Student: The target is phosphoenolpyruvate--glycerone phosphotransferase from Staphylococcaceae: MTNIVIISHSKEIAEGTKALLNQMAGDVNVIVQGGVDGKIGTSYDHIQELINELTDDALCFYDIGSAEMNLDLAIEMYEGDQRIEKVQAPIVEGSFTAAVQLSVGSSIEQTLGELNKTFG

The starting design is a nanobody: EVQLVESGGGLVQPGGSLTLSCAASGFTISGYFLAWYRQAPGKKRELVAGVWRDDRKFYMDSVKGRFTISRDNAKNSVYLQMNSLRAEDTAVYYCAAVNFGGTITDYWGQGTLVTVSS

Modelled complex:
């Protein structure tokens, strides 16, 4: 199953988004990275570790500033075999849209299509 | 007071049909994502069908061609037409409404029981 990856400057935003997706979309794979040592910010090293450990394709959502920049760098440096897609959509509504599509069996291409219809 | 109230559940034989209704009060559904979920005994709750605010619909694979979700903004209601029912469709069915406006909101009904049995 395609992974949903949530990168946020805030641990609370990342974990809260994961909780919403699990409540509303069931058994979707949601992986989060937010905050640094309990403070606002993002860690390139943690994002890189997350991306490098993926065993399936991923749709990545982010909130602001360094979250996008560090995600961009981690994707640029990625040498694995998975399809890693950065999605230009609001972190909560975008990831929710992806999660409900994936939960009903949609492919990554079908899910990207729905995201484009809603946010494109 | 915000409410979602499901109705239409009951006992039905395999191959039968039921229409579930979900009436919303205290808010207007027109801007909401609407969905039916179900939870069978001992199972996790699962998304059955959804309809976006622009009326695009989607279904879990096991119900495609048998179930139809619809929204009626004028009646402030969402429906699930269930045809060709199977024993595996036995569950409590929940209506949910989600909005991502200025305040993220998720409303849930209390559920209606559907039992498919000989």
């Amino acid at each position: 199953m395609t992974n949903i990856v949530i990168i946020s400057h805030s641990k609370e935003i990342a974990e809260g988004t994961k909780a919403l997706l699990n409540q509303m979309a069931g058994d979707v794979n949601v992986i989060v990275q937010g905050g640094v040592d309990g403070k606002i910010g993002t860690s390139y090293d943690h994002i890189q570790e997350l991306i490098n450990e993926l065993t399936d394709d991923a749709l990545c959502f982010y909130d602001i500033g360094s979250a996008e920049m560090n995600l961009d760098l981690a994707i640029e440096m990625y040498e694995g075999d998975q399809r890693i897609e950065k999605v230009q959509a609001p972190i909560v509504e975008g990831s929710f849209t992806a999660a409900v599509q994936l939960s009903v069996g949609s492919s990554i291409e079908q899910t990207l299509g729905e995201l484009n219809k809603t946010f494109g | 007071e915000v409410q979602l109230v499901e109705s239409g559940g009951g006992l039905v034989q395999p191959g039968g049909s039921l229409t579930l209704s979900c009436a919303a009060s205290g808010f207007t559904i027109s801007g909401y994502f609407l969905a039916w979920y179900r939870q069978a005994p001992g199972k996790k709750r699962e998304l059955v069908a959804g309809v976006w605010r622009d009326d695009r619909k989607f279904y879990m694979d096991s119900v495609k061609g048998r179930f139809t979700i619809s929204r009626d903004n004028a009646k402030n209601s969402v429906y699930l037409q269930m045809n060709s029912l199977r024993a595996e469709d036995t569950a409590v069915y929940y209506c949910a409404a989600v909005n991502f406006g200025g305040t993220i909101t998720d409303y849930w009904g209390q559920g209606t029981l559907v039992t498919v049995s000989s």

How does it sit?

Tutor: It lies against a helical surface. With each chain numbered sequentially, binder F33, W52, V98 and F100 gather around target F96, while framework Y37 and W108 cover target M24. Binder L47 and F58 rest on target V100 and V104. All structures and binding effects here are computed, and none has been checked by experiment.

Student: What happens in the first round, with the binder replacements F100->P/I104->L?

Tutor: In CDR3, F100 contacts target V92, E93 and F96, and I104 touches target V92. The result is a large predicted loss, with no reliable pose. Proline removes an aromatic ring and constrains the backbone, which may matter, but its effect cannot be separated from leucine's.

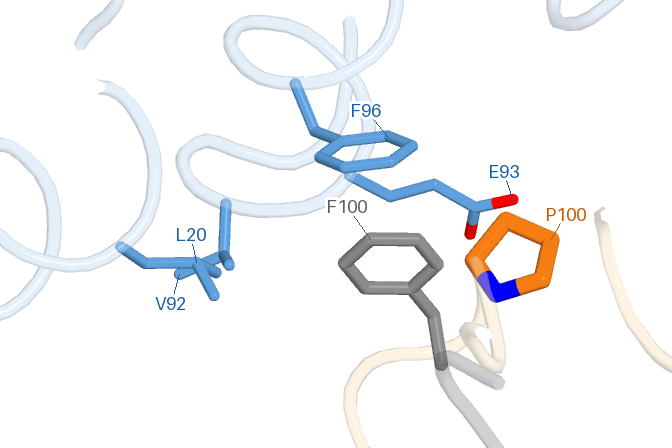
F100->P is overlaid on the earlier pose, with the old side chain gray, the new one orange, and target L20, V92, E93 and F96 blue. The close-ups each come from a single predicted structure, whose polar contacts are dashed; the text goes by what most predictions agree on, which may be fewer bonds.

Student: What about F33->M/R56->S?

Tutor: F33 in CDR1 rests on target F96. R56 in CDR2 forms a salt bridge with target E114, touches K117 and hydrogen-bonds to T118. Computed binding goes down sharply from the start, and the placement is uncertain. Flexible methionine and short serine may cover those surfaces poorly.

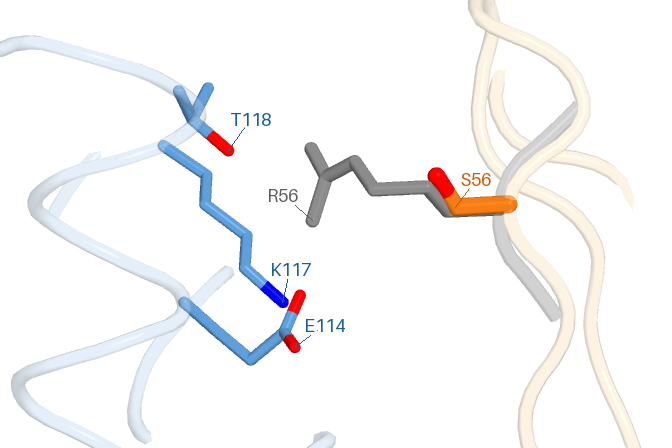
R56->S is overlaid on the earlier pose near target E114, K117 and T118.

Student: And W52->L/F58->L?

Tutor: In CDR2, W52 spans target F96, T97 and V100, while F58 covers target V100 and V104. This variant is expected to be a weaker binder. L52 only grazes target T118, and L58 keeps just target V104, suggesting that the leucines leave hydrophobic surface uncovered.

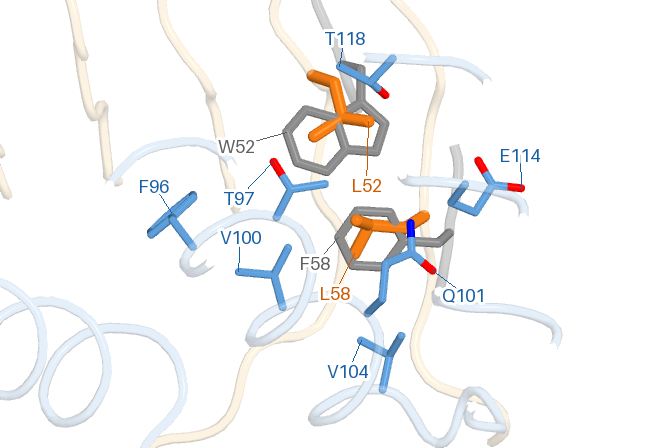
W52->L/F58->L appears with target F96, T97, V100, V104 and T118.

Student: How does R56->T/V98->L fare?

Tutor: R56 pairs with target E114, and V98 in CDR3 touches target F96. Predicted affinity decreases greatly. Leucine might crowd that ring, though there is no dependable pose to show it.

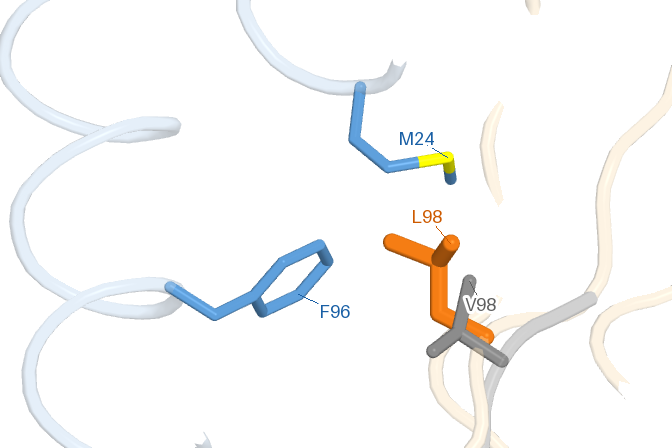
V98->L is superimposed on the earlier pose beside target M24 and F96.

Student: What comes of R53->S/R56->Y/F100->Y?

Tutor: R53 has no steady partner, R56 reaches target E114, and F100 lies on target V92, E93 and F96. There is a large predicted loss. The new contacts are uncertain, so even the modest addition of a hydroxyl at binder position 100 cannot be judged alone.

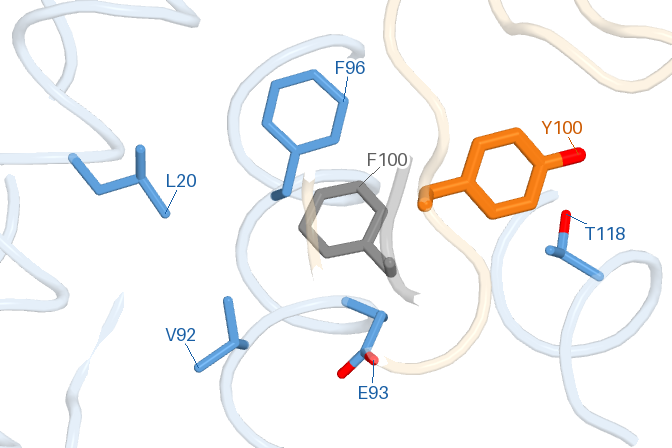
F100->Y is shown among target L20, V92, E93, F96 and T118.

Student: And W52->H/F100->E?

Tutor: Both original rings touch target F96. Computed binding goes far down, without a convincing placement. More polar side chains probably suit this hydrophobic patch poorly, and glutamate could repel target E93.

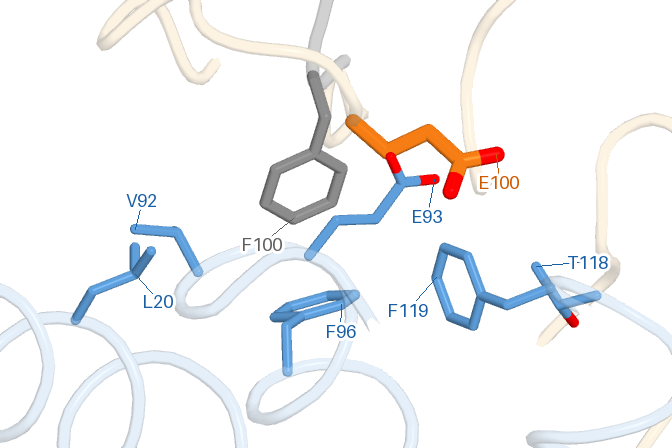
F100->E is overlaid on the earlier pose near target V92, E93 and F96.

Student: What does R56->K/Y59->F/V98->P do?

Tutor: R56 pairs with target E114, Y59 brushes target V104, and V98 meets target F96. The variant is expected to be a much weaker binder, and its pose is unresolved. Lysine preserves the charge and phenylalanine the ring, so backbone distortion by proline is one plausible cause.

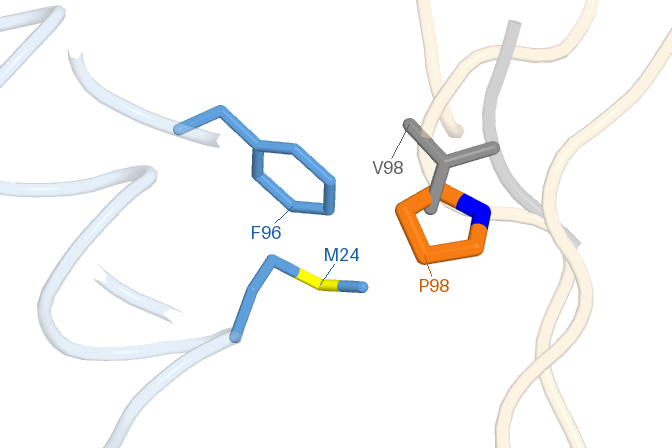
V98->P is laid onto the earlier pose beside target M24 and F96.

Student: How about R53->E/R56->E/F100->N?

Tutor: R53 lacks a regular contact, whereas R56 and F100 touch patches containing target E114 and E93, respectively. Predicted affinity decreases steeply, and no trustworthy pose emerges. Adding negative charge near those glutamates while removing a ring may be unfavorable.

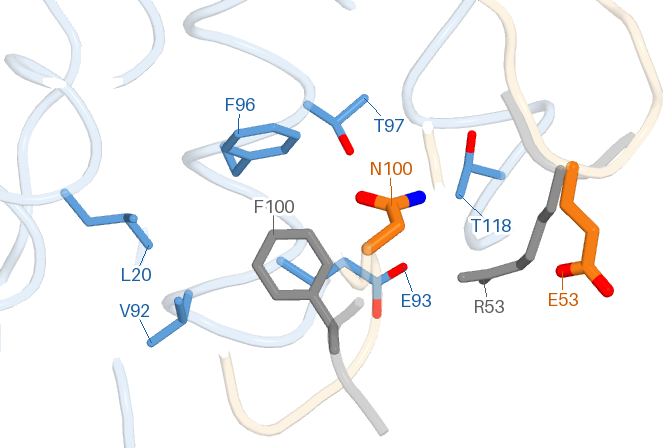
R53->E/F100->N is overlaid on the earlier pose near target V92, E93, F96 and T97.

Student: What happens with F33->W/D54->T?

Tutor: F33 touches target F96, and D54 has no steady partner. This brings a predicted gain and becomes the best design so far. W33 reaches target M24, F96 and V100, T54 grazes target T118, and W52 adds packing and a hydrogen bond with target Q101. The larger ring plausibly fills the hydrophobic patch better, although either replacement could contribute.

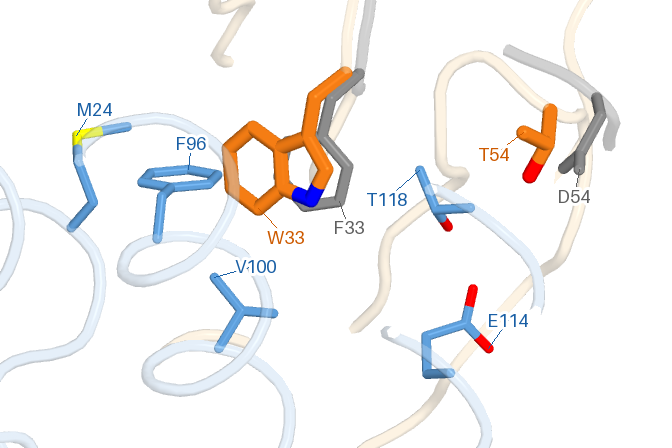
F33->W/D54->T appears with target M24, F96, V100, E114 and T118.

Student: Building on that, what about W52->I/V98->F?

Tutor: W52 now contacts target F96, T97, V100, Q101 and E114, while V98 touches target M24 and F96. Computed binding goes down heavily, leaving no reliable pose. Isoleucine cannot supply tryptophan's hydrogen bond, and phenylalanine may be too bulky for valine's space.

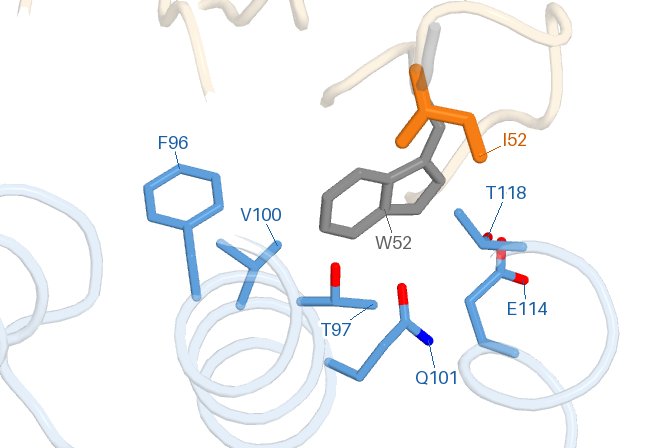
W52->I is superimposed on the earlier pose near target F96, T97, V100 and Q101.

Student: And W52->L/R56->T?

Tutor: W52 has that broad footprint, and R56 engages target E114 and K117. The predicted loss is large. T56 hydrogen-bonds to both of those residues, and T54 to target E114, but L52 retains only target E114. Binder W33 also loses target M24, and binder D106 loses its hydrogen bond to target Q23. The new polar contacts apparently cannot offset these losses.

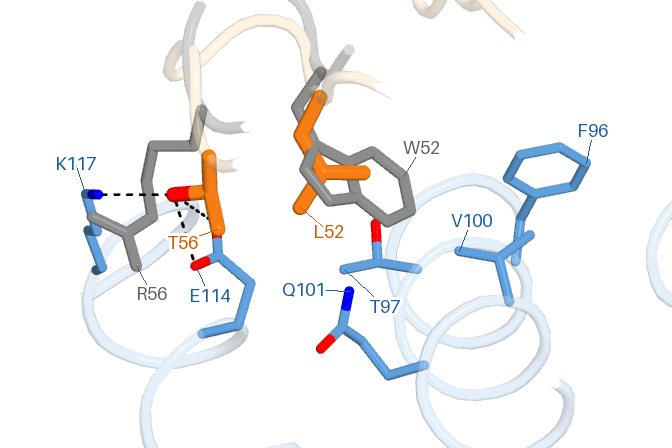
W52->L/R56->T is shown with target F96, T97, V100, Q101, E114 and K117.

Student: What follows from R56->E/Y59->I/V98->Y?

Tutor: R56 pairs with target E114, Y59 skims target V104, and V98 contacts target M24 and F96. Predicted affinity decreases sharply. With the placement uncertain, charge repulsion and crowding by tyrosine remain only possible explanations.

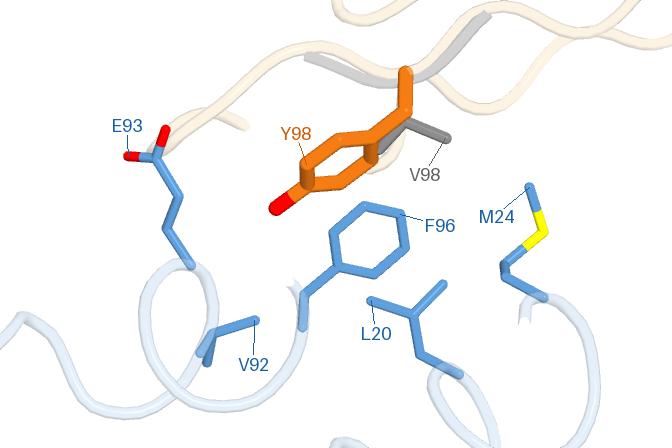
V98->Y is overlaid on the earlier pose among target L20, M24, V92, E93 and F96.

Student: How does W52->Y/D55->G turn out?

Tutor: W52 packs broadly and hydrogen-bonds to target Q101, while D55 has no stable contact. Computed binding goes up, and both replacements carry forward. Y52 keeps that hydrogen bond and touches target T97 and E114, but G55 finds no partner. The contacts do not explain the improvement; glycine might ease the loop's turn.

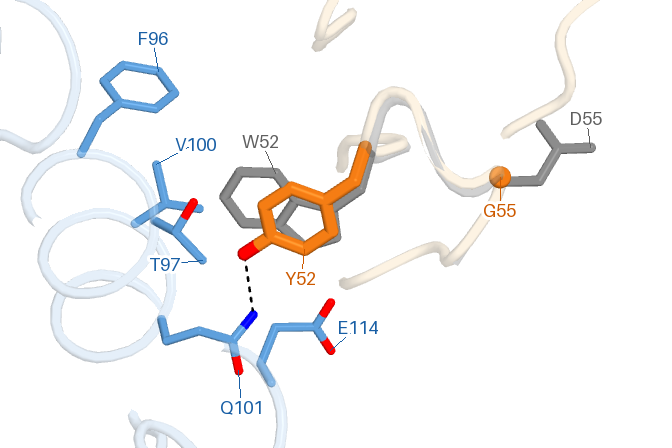
W52->Y/D55->G appears beside target F96, T97, V100, Q101 and E114.

Student: What about R56->T/F58->I/D106->E?

Tutor: R56 engages target E114, K117 and T118, F58 covers target V100 and V104, and D106 hydrogen-bonds to target Q23. The variant is expected to be a stronger binder and becomes the best design so far. T56 hydrogen-bonds to target E114 and K117, I58 adds target Q101, and E106 keeps target Q23. Binder Y52 now touches target V100 and trades its earlier hydrogen bond for bonds to the backbone of target T97 and Q101.

The salt bridge therefore seems dispensable here. R56->T also appears in earlier predicted losses, so the accompanying replacements probably matter.

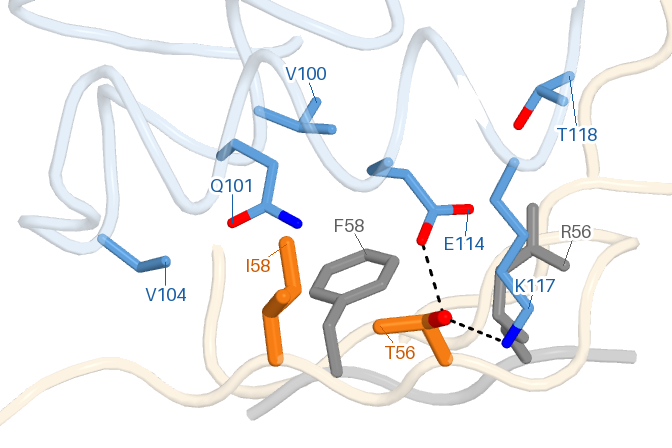
R56->T/F58->I is shown with target V100, Q101, V104, E114, K117 and T118.

Student: And W33->Y/R53->F/Y59->N?

Tutor: W33 covers target F96 and V100, R53 now forms a salt bridge with target E93, and Y59 brushes target V104. A large predicted loss follows, with no clear pose. Shrinking the ring and removing the charge pair could both contribute.

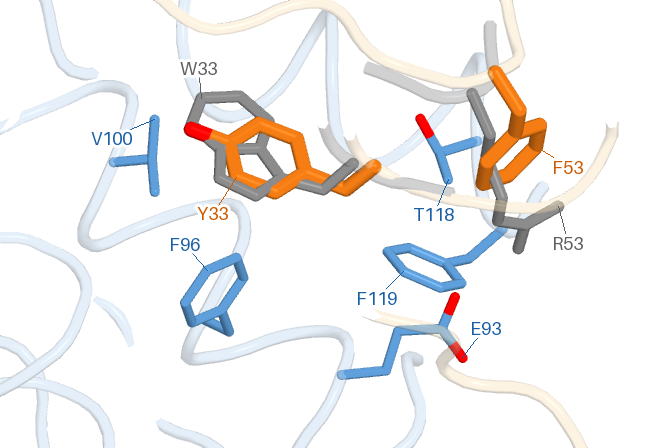
W33->Y/R53->F appears near target E93, F96, V100, T118 and F119.

Student: What does W33->H/Y52->L/T56->S do?

Tutor: W33 and Y52 together cover target F96, T97, V100, Q101 and E114, and T56 bonds to target E114 and K117. Predicted affinity decreases. S56 preserves those hydrogen bonds, and H33 keeps target F96 and bonds to E93. However, L52 touches only target E114, and I58 loses target Q101. Reduced packing is the likely cost.

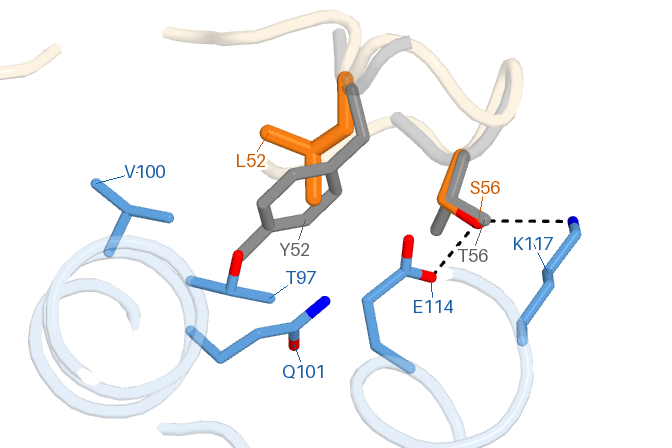
Y52->L/T56->S is shown with target T97, V100, Q101, E114 and K117.

Student: How about T56->Q/F100->H?

Tutor: T56 bonds to target E114 and K117, and F100 lies against target V92, E93 and F96. Computed binding goes down greatly. Q56 bonds to target E114 and T118, H100 loses target V92, and Y52 loses target Q101 and E114, although V98 gains target M24. Longer glutamine may displace CDR2, while histidine offers less hydrophobic surface.

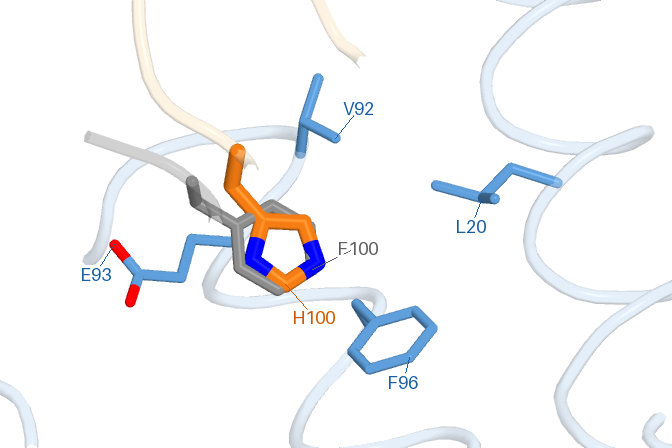
F100->H appears among target L20, V92, E93 and F96.

Student: Which design is best overall?

Tutor: The one carrying F33->W/W52->Y/D54->T/D55->G/R56->T/F58->I/D106->E has a confidently modeled interface and is expected to be a much stronger binder than the start.

Its sequence is: EVQLVESGGGLVQPGGSLTLSCAASGFTISGYWLAWYRQAPGKKRELVAGVYRTGTKIYMDSVKGRFTISRDNAKNSVYLQMNSLRAEDTAVYYCAAVNFGGTITEYWGQGTLVTVSS

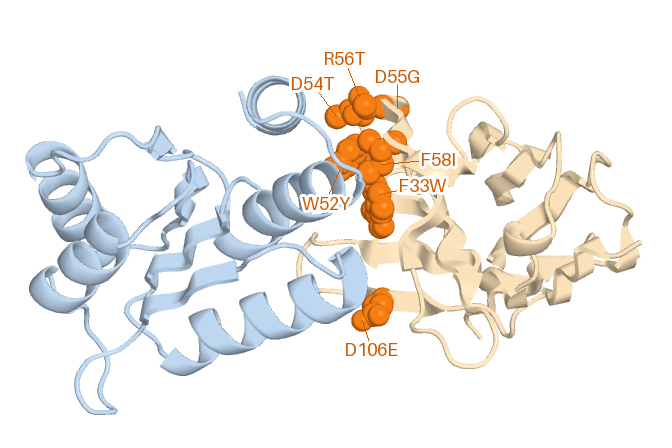
The whole complex shows the target in pale blue and the binder in pale orange, with side chains that differ from the start as orange spheres.

Student: What does this target want from a binder?

Tutor: The predictions favor aromatic cover of its hydrophobic helical face, with binder W33 over target F96 and V100, and binder F100 over target V92 and F96. Binder position 52 suits a hydrogen-bonding ring such as tyrosine near target T97 and Q101. Binder L47, I58 and I104 extend the hydrophobic cover, while Y37 and W108 hold target M24.

Around that core, they favor matching polar groups: binder R53 with target E93, binder T54 and T56 near target E114 and K117, and binder E106 with target Q23.

They disfavor designs that put leucine, isoleucine or histidine at binder position 52, put glutamate at 56, or replace binder V98 or F100. Because every round combines replacements, these preferences for single positions remain inferences.